# Side chains at an antibody interface with a DjlA domain protein

Our target is the co-chaperone DjlA N-terminal domain-containing protein from Flavobacteriaceae.

Target sequence: MLNSQKFGIELYENLGKLFYAMASTDGNVHTKEIDKLKSYIRTFWLDIDAIEDEYGSDAAFRIEATFDWCLEYEKDADESFKQFQEFYKEHLKLFGSAIKNLVLDTAHAMANSYAGKNKSELILLSKIELLFKDE

Starting antibody Fv: VH: QVQLVQSGAEVKKPGSSVKVSCKASGYDFDIHPIHWVRQAPGQGLEWMGIIVPTINKAYYNQRFKGRVTITADESTSTAYMELSSLRSEDTAVYYCARDDGDLLTVDYWGQGTLVTVSS VL: DIVMTQTPLSLSVTPGQPASISCRSSQSMLESRGISLLHWYLQKPGQSPQLLIYKGSNRFSGVPDRFSGSGSGTDFTLKISRVEAEDVGVYYCMQRKRHRLTFGQGTKLEIK

Modelled complex:
Amino acid sequence: MLNSQKFGIELYENLGKLFYAMASTDGNVHTKEIDKLKSYIRTFWLDIDAIEDEYGSDAAFRIEATFDWCLEYEKDADESFKQFQEFYKEHLKLFGSAIKNLVLDTAHAMANSYAGKNKSELILLSKIELLFKDE
Amino acid sequence: QVQLVQSGAEVKKPGSSVKVSCKASGYDFDIHPIHWVRQAPGQGLEWMGIIVPTINKAYYNQRFKGRVTITADESTSTAYMELSSLRSEDTAVYYCARDDGDLLTVDYWGQGTLVTVSS
Amino acid sequence: DIVMTQTPLSLSVTPGQPASISCRSSQSMLESRGISLLHWYLQKPGQSPQLLIYKGSNRFSGVPDRFSGSGSGTDFTLKISRVEAEDVGVYYCMQRKRHRLTFGQGTKLEIK
Repeated sequence: MLNSQKFGIELYENLGKLFYAMASTDGNVHTKEIDKLKSYIRTFWLDIDAIEDEYGSDAAFRIEATFDWCLEYEKDADESFKQFQEFYKEHLKLFGSAIKNLVLDTAHAMANSYAGKNKSELILLSKIELLFKDE
Repeated sequence: QVQLVQSGAEVKKPGSSVKVSCKASGYDFDIHPIHWVRQAPGQGLEWMGIIVPTINKAYYNQRFKGRVTITADESTSTAYMELSSLRSEDTAVYYCARDDGDLLTVDYWGQGTLVTVSS
Repeated sequence: DIVMTQTPLSLSVTPGQPASISCRSSQSMLESRGISLLHWYLQKPGQSPQLLIYKGSNRFSGVPDRFSGSGSGTDFTLKISRVEAEDVGVYYCMQRKRHRLTFGQGTKLEIK
């Protein structure tokens, strides 16, 4: 699954930034989107290969913690996406097909949960898909 | 109040298909994945798969891959499980169950649907 | 493949006496924050399974305090401090690993 435990914590933190960018792309973060994201993360990201952070957290909890931090401090959606994009480009080998598919599935679940948000989220989904294809 | 209400019992011939429904109420259907679990007479519980209703995407136990299709209809808050090419060994009670992310497990189950496969 | 092994497979108990059911997993369930993905279910005769204990030791809503769960790593125990007639049924341990559920074989509890 993951090839480096050292970068696994950074991977999950940058996924938190990505999913925050998805949720906040219209400038508003809706409670239903947060609930769907957390449910999906706890279903599919919990207990993903053992990578301990320095505080003993699992992958799902690290993603959520970073998302919640971004939400609490009202981080900018575009900047959060750029930070993920930069991390991806510097760490291509962390993103095997299984991780990429799971990221895309999670992003799609979030997008389909938000009524009236189709255009901005579809654009961001397309950017993620193109990013993963350029390697 | 969370409820999962399943369709009624079915008697099927070998080689046919069955489609079981699971209607959810009392919560936001899109938030919680739905599992399907079966139990043959006198046997234990066997996980078949899970559906993410929002994107209508299912993940399967490989034992059933190719014969089972799990779907969801968000507009009616209903999940479906279809099992094809039925055999006598598929005689079982089929359950749907709601996954809860706070408990990290399934919390509510449907009443079960008996599917009997006999010639 | 994860294998969940329950012992005993059958248990006959005099009312008012304690009961203990063990569950062993082929893979560790303890996470670094002490969260166990091990859960206990009771299936009463003719009924759907119902959640008793989640995350190793937490009682689900409405479950009497005579039920308790303990253990860590690969070894878990469900205890009933004082068995009552309504406790009859089959007890299952279950591991949730990501989106996948794996059940033990079940332990049938009967009243003497």

Every structure and every shift in binding here comes from prediction, not from measurement.

## Along the helix from Asp35 to Phe44

We begin with H:I31L. (H: and L: mark the antibody's heavy and light chains, target residues have no prefix, and each chain is numbered sequentially.) H:Ile31, in CDR-H1, rests against Asp35 and makes a backbone hydrogen bond to Ser39.

The substitution is predicted to diminish binding sharply, and the starting design remains the incumbent, our best so far. The variant has no reliable modelled pose, so we can only infer a reason. Leucine has the same volume as isoleucine but branches farther from the backbone, and that shape may sit poorly against the helix.

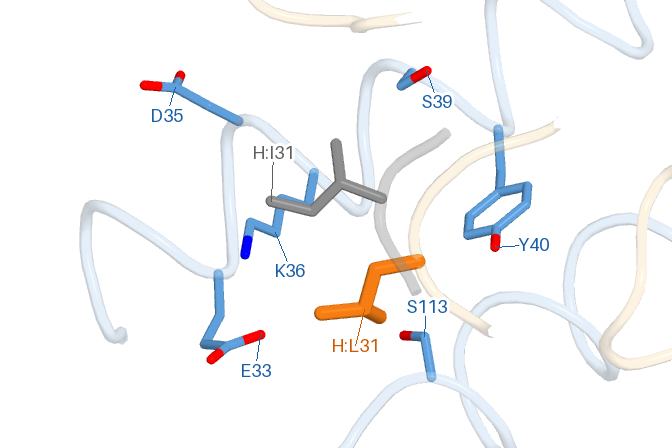
H:I31L, with the old side chain in gray, the new one in orange, and target residues including Asp35, Lys36 and Ser39 in blue. Each close-up shows one of several predicted models, with close polar atoms joined by dashes; the discussion ignores those that don't recur across predictions.

Now cross to CDR-L3 for L:H99K. L:His99 leans on Phe44, and its backbone forms a hydrogen bond with the backbone of Thr43. Predicted affinity is far lower than the incumbent's, and the antibody cannot be placed with confidence. A flexible, charged lysine is probably a poor replacement for a flat ring beside a phenylalanine.

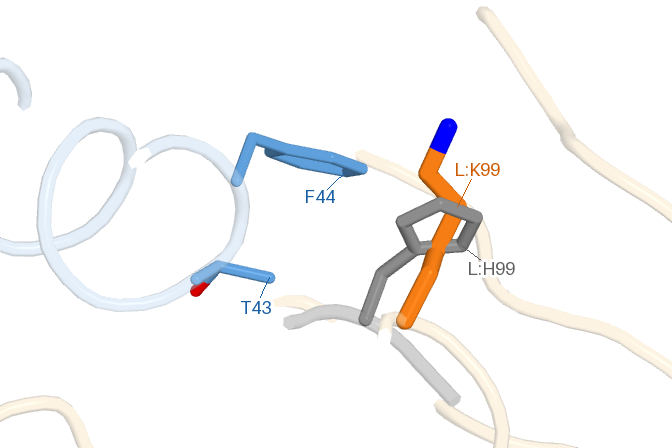
L:H99K, overlaid on the incumbent's pose, with target residues Thr43 and Phe44.

In the same loop we have L:R96H. L:Arg96 makes hydrogen bonds to Thr43 and to the backbone of Arg42. This variant underperforms badly in silico, leaving no trustworthy contacts to inspect. Histidine is much shorter than arginine and may be unable to reach those partners.

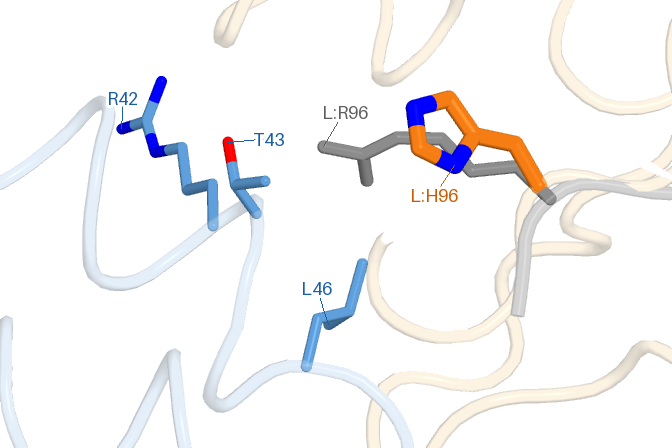
L:R96H, placed on the incumbent's pose, near the target's Arg42, Thr43 and Leu46.

H:L104Y takes us to CDR-H3, where H:Leu104 lies against Arg42 and Leu46. Tyrosine is predicted to diminish binding greatly, and the binding geometry becomes uncertain. A plausible reading is that a long ring with a polar tip does not fit the space that leucine fills.

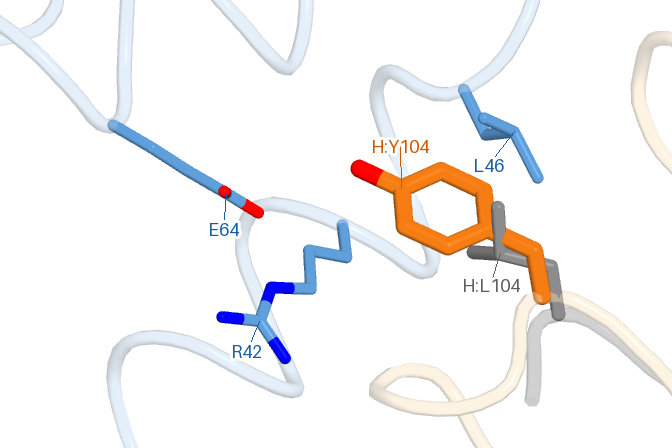
H:L104Y with the target's Arg42, Leu46 and Glu64.

## Around Phe61, Phe44 and Thr43

Consider L:I35L in CDR-L1, where L:Ile35 touches the ring of Phe61. Predicted affinity is lower, though the drop is less severe than those we have seen. No dependable pose emerges. Both side chains are hydrophobic, so the cost presumably comes from the change in branching.

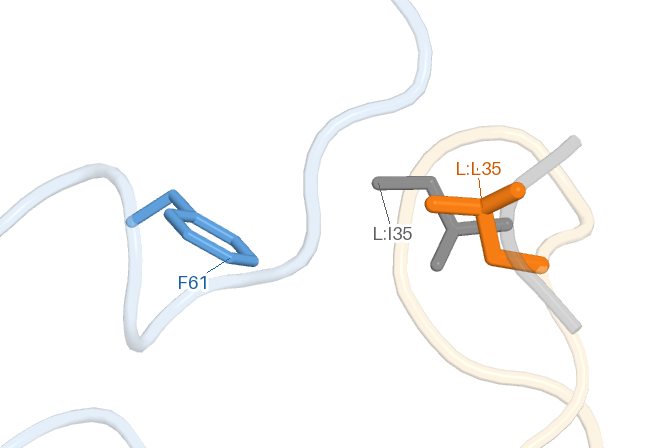
L:I35L beside the target's Phe61.

H:I50L makes the same exchange in CDR-H2, where H:Ile50 sits against Phe44. It underperforms the incumbent by a wide margin in silico, with no convincing model of the complex. The packing around Phe44 may be too exacting to tolerate a relocated methyl group.

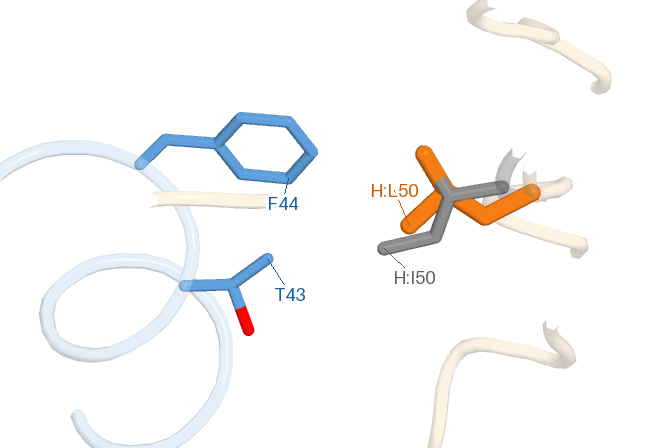
H:I50L next to the target's Thr43 and Phe44.

Back in CDR-H1, H:P33E replaces a proline that contacts Thr43. With glutamate, predicted affinity is much lower, so the starting design is still our incumbent. The new contacts are unresolved, but a long, charged side chain here might lose its surrounding water without finding a compensating partner.

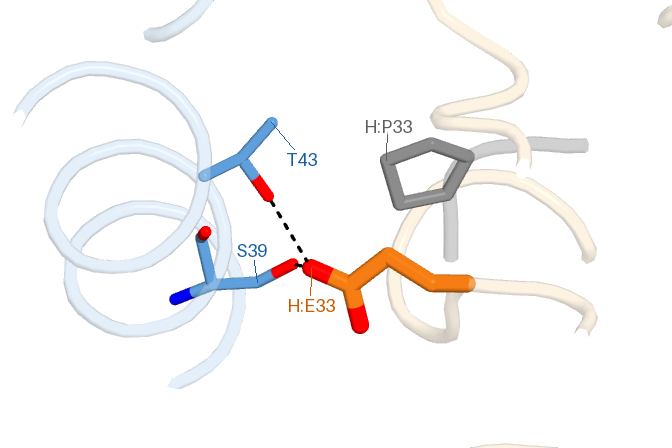
H:P33E with the target's Ser39 and Thr43.

Next comes L:H99F, at the histidine that meets Phe44 and shares a backbone hydrogen bond with Thr43. This substitution is predicted to boost binding. The variant becomes the incumbent, and we carry L:Phe99 forward.

The new ring packs against Phe44 and Asp47, although the backbone hydrogen bond is gone. Next door, L:Arg98 gains a salt bridge to Asp47. Some packing is lost: H:Pro33 with Thr43, H:Leu104 with Leu46, and L:Lys97 with Asp47. Taking lysine, histidine and phenylalanine together, we can infer that this position prefers a nonpolar aromatic partner for Phe44.

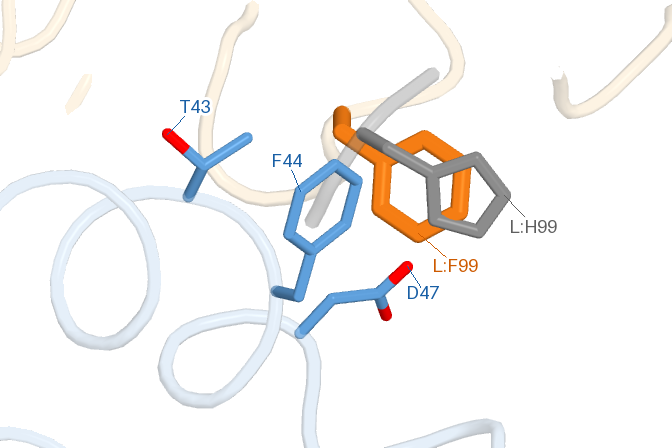
L:H99F among the target's Thr43, Phe44 and Asp47.

On that background, H:I50E changes the isoleucine that also presses on Phe44. Predicted affinity is far lower than the new incumbent's, and the pose is unreliable. Putting a carboxylate against a hydrophobic ring is likely to be costly. Since leucine also fares poorly, the position seems to need both isoleucine's nonpolar character and its shape.

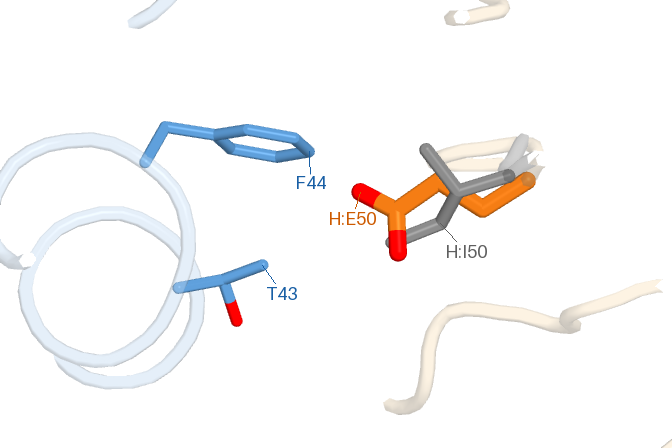
H:I50E, superimposed on the incumbent's pose, with the target's Thr43 and Phe44.

L:R96Q revisits the arginine that hydrogen-bonds to Thr43 and the Arg42 backbone. In silico, the variant strongly underperforms, and no clear arrangement of the complex appears. Glutamine, like histidine, can donate hydrogen bonds, so that ability alone looks insufficient. Arginine's reach, its charge or its broad guanidinium group may be what matters.

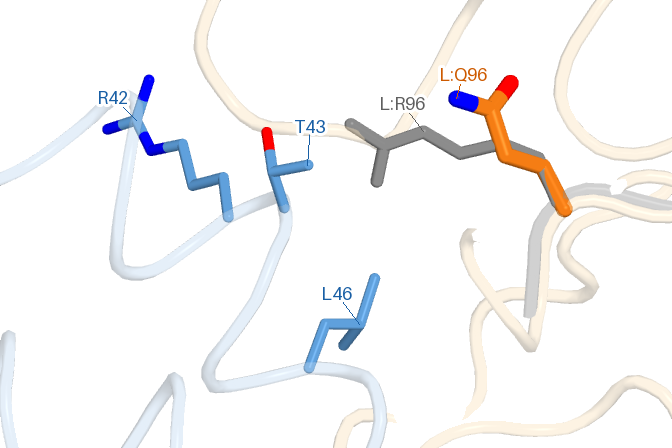
L:R96Q, overlaid on the incumbent's pose, with the target's Arg42, Thr43 and Leu46.

## The patch from Asp105 to Asn112

Turn to H:T54L in CDR-H2. H:Thr54 nestles against Ala109 and makes a backbone hydrogen bond to Asn112. Leucine is predicted to diminish binding substantially, and we get no secure pose. Where a loop comes this close to the target, a larger side chain could push the surfaces apart, and losing the hydroxyl may add to the cost.

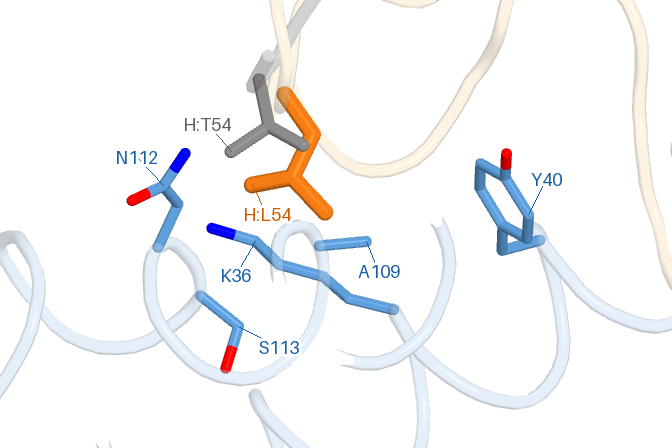
H:T54L with target residues including Lys36, Ala109 and Asn112.

A little farther along is H:K57Y. H:Lys57 lies alongside Asp105 and forms a salt bridge with it. Here predicted affinity is much lower, and where the tyrosine would settle is unclear. The simplest inference is that Asp105 favors a positive partner, which a neutral ring cannot supply.

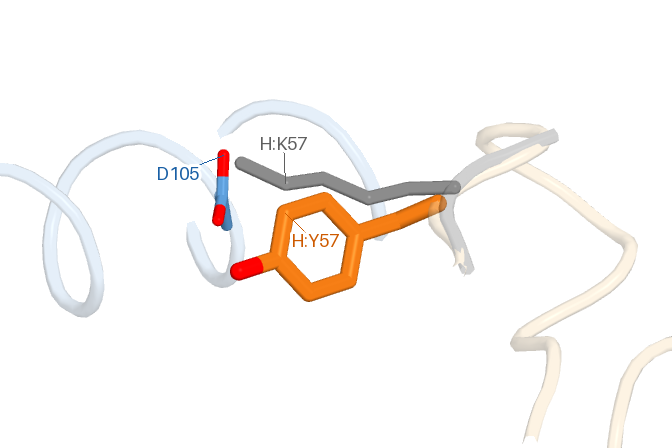
H:K57Y, placed on the incumbent's pose, beside the target's Asp105.

## Arg42 and its neighbors

In CDR-H3, H:G101D puts an aspartate in place of a glycine that only grazes Arg42 in the incumbent. The variant underperforms heavily in silico and yields no credible pose. You might have expected a salt bridge, but opposite charges need suitable geometry. Glycine may allow a backbone turn or a close approach that aspartate cannot, and the neighboring H:Asp102 already supplies a negative charge.

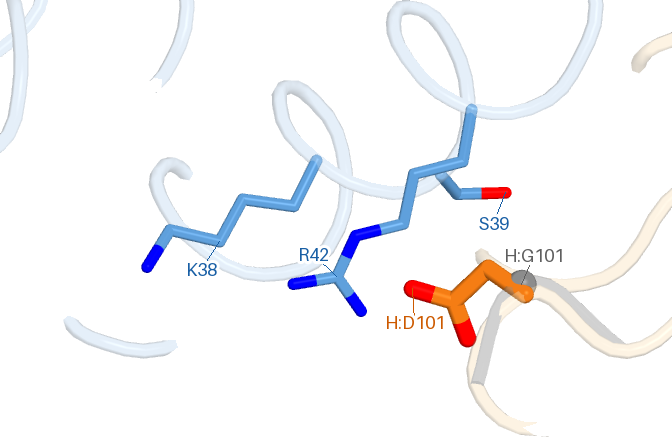
H:G101D, superimposed on the incumbent's pose, with the target's Lys38, Ser39 and Arg42.

With H:L104V, we shorten the leucine that rests on Arg42. Predicted affinity is far lower, and the incumbent stays.

This time we can inspect the contacts. Valine makes only glancing contact with Arg42 and Leu46, while H:Ile50 loses its packing with Phe44 and H:Ile55 with Ala109. L:Arg33 gains a salt bridge to Glu64 but also approaches the like charge of Arg42. Valine seems too short, and the interface appears to shift as a result. Set beside tyrosine, it suggests a narrow size window around leucine.

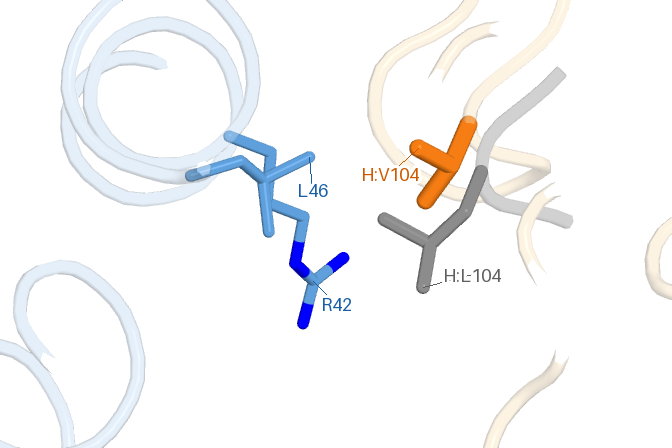
H:L104V near the target's Arg42 and Leu46.

Now take H:P33N in CDR-H1, where the incumbent's proline just brushes Ser39 and Thr43. This variant outperforms the incumbent in silico and takes its place.

H:Asn33 itself only skims Ser39, Thr43 and Phe44. Elsewhere, H:Asp30 gains packing with Lys32 and H:Thr54 with Lys36, while H:Ile55 loses it with Asp105 and L:Phe99 with Asp47. These contacts do not clearly explain the gain. Replacing proline is not enough, as glutamate showed on the earlier background, so perhaps a small neutral residue lets the loop relax without burying a charge.

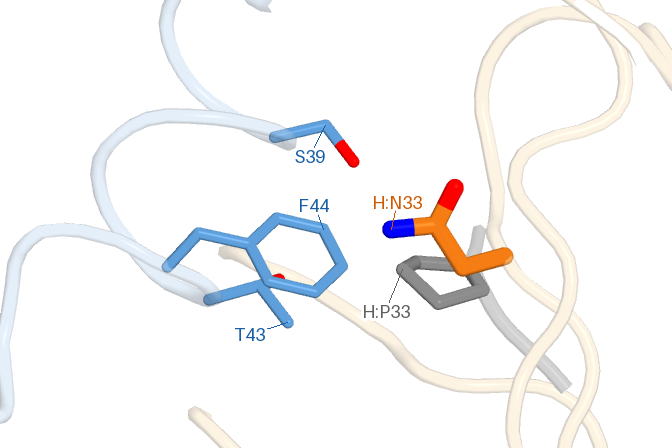
H:P33N with the target's Ser39, Thr43 and Phe44.

## The interface as a whole

The best design overall is H:P33N + L:H99F. Its predicted affinity is far higher than the starting design's, and its interface is modelled with confidence.

Its sequence: VH: QVQLVQSGAEVKKPGSSVKVSCKASGYDFDIHNIHWVRQAPGQGLEWMGIIVPTINKAYYNQRFKGRVTITADESTSTAYMELSSLRSEDTAVYYCARDDGDLLTVDYWGQGTLVTVSS VL: DIVMTQTPLSLSVTPGQPASISCRSSQSMLESRGISLLHWYLQKPGQSPQLLIYKGSNRFSGVPDRFSGSGSGTDFTLKISRVEAEDVGVYYCMQRKRFRLTFGQGTKLEIK

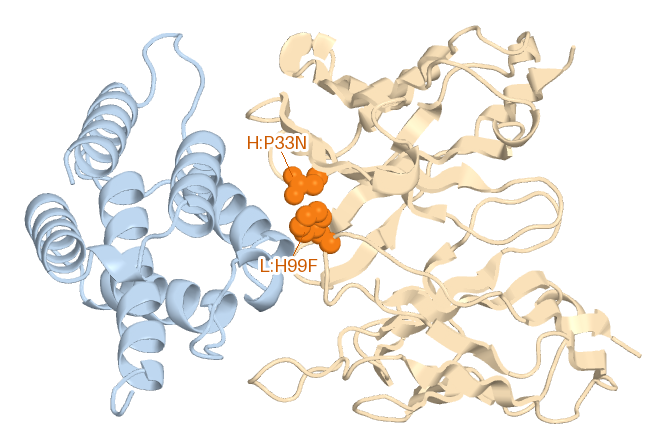
The whole complex, with the target in pale blue, the antibody in pale orange, and the side chains from H:P33N + L:H99F as orange spheres.

So what does this target want from a binder? At the center, the predictions favor closely fitted hydrophobic side chains around Phe44: branched ones at H:Ile50 and H:Val52, and aromatic ones at H:Tyr59 and L:Phe99. Beside them, they favor a small neutral residue at H:Asn33 and arginine at L:Arg96, which reaches Thr43 and the Arg42 backbone. Arg42 is also met by the medium-sized H:Leu104, the backbone of H:Gly101 and the acidic H:Asp102.

Farther out, the predictions favor a positive charge at H:Lys57 for Asp105, a compact H:Thr54 against Ala109, and isoleucine at H:Ile31. The models also pair H:Asp28 and H:Asp30 with Lys32, and L:Arg98 with Asp47 and Asp49. No variant tests those pairings, nor H:Val52, H:Tyr59 or H:Asp102.

The predictions argue against adding charge beside Phe44 or Thr43, enlarging H:Thr54 or H:Gly101, resizing H:Leu104, or giving up the basic side chains of L:Arg96 and H:Lys57. They also urge care with substitutions that look conservative: wherever leucine replaces isoleucine in this series, predicted affinity is lower.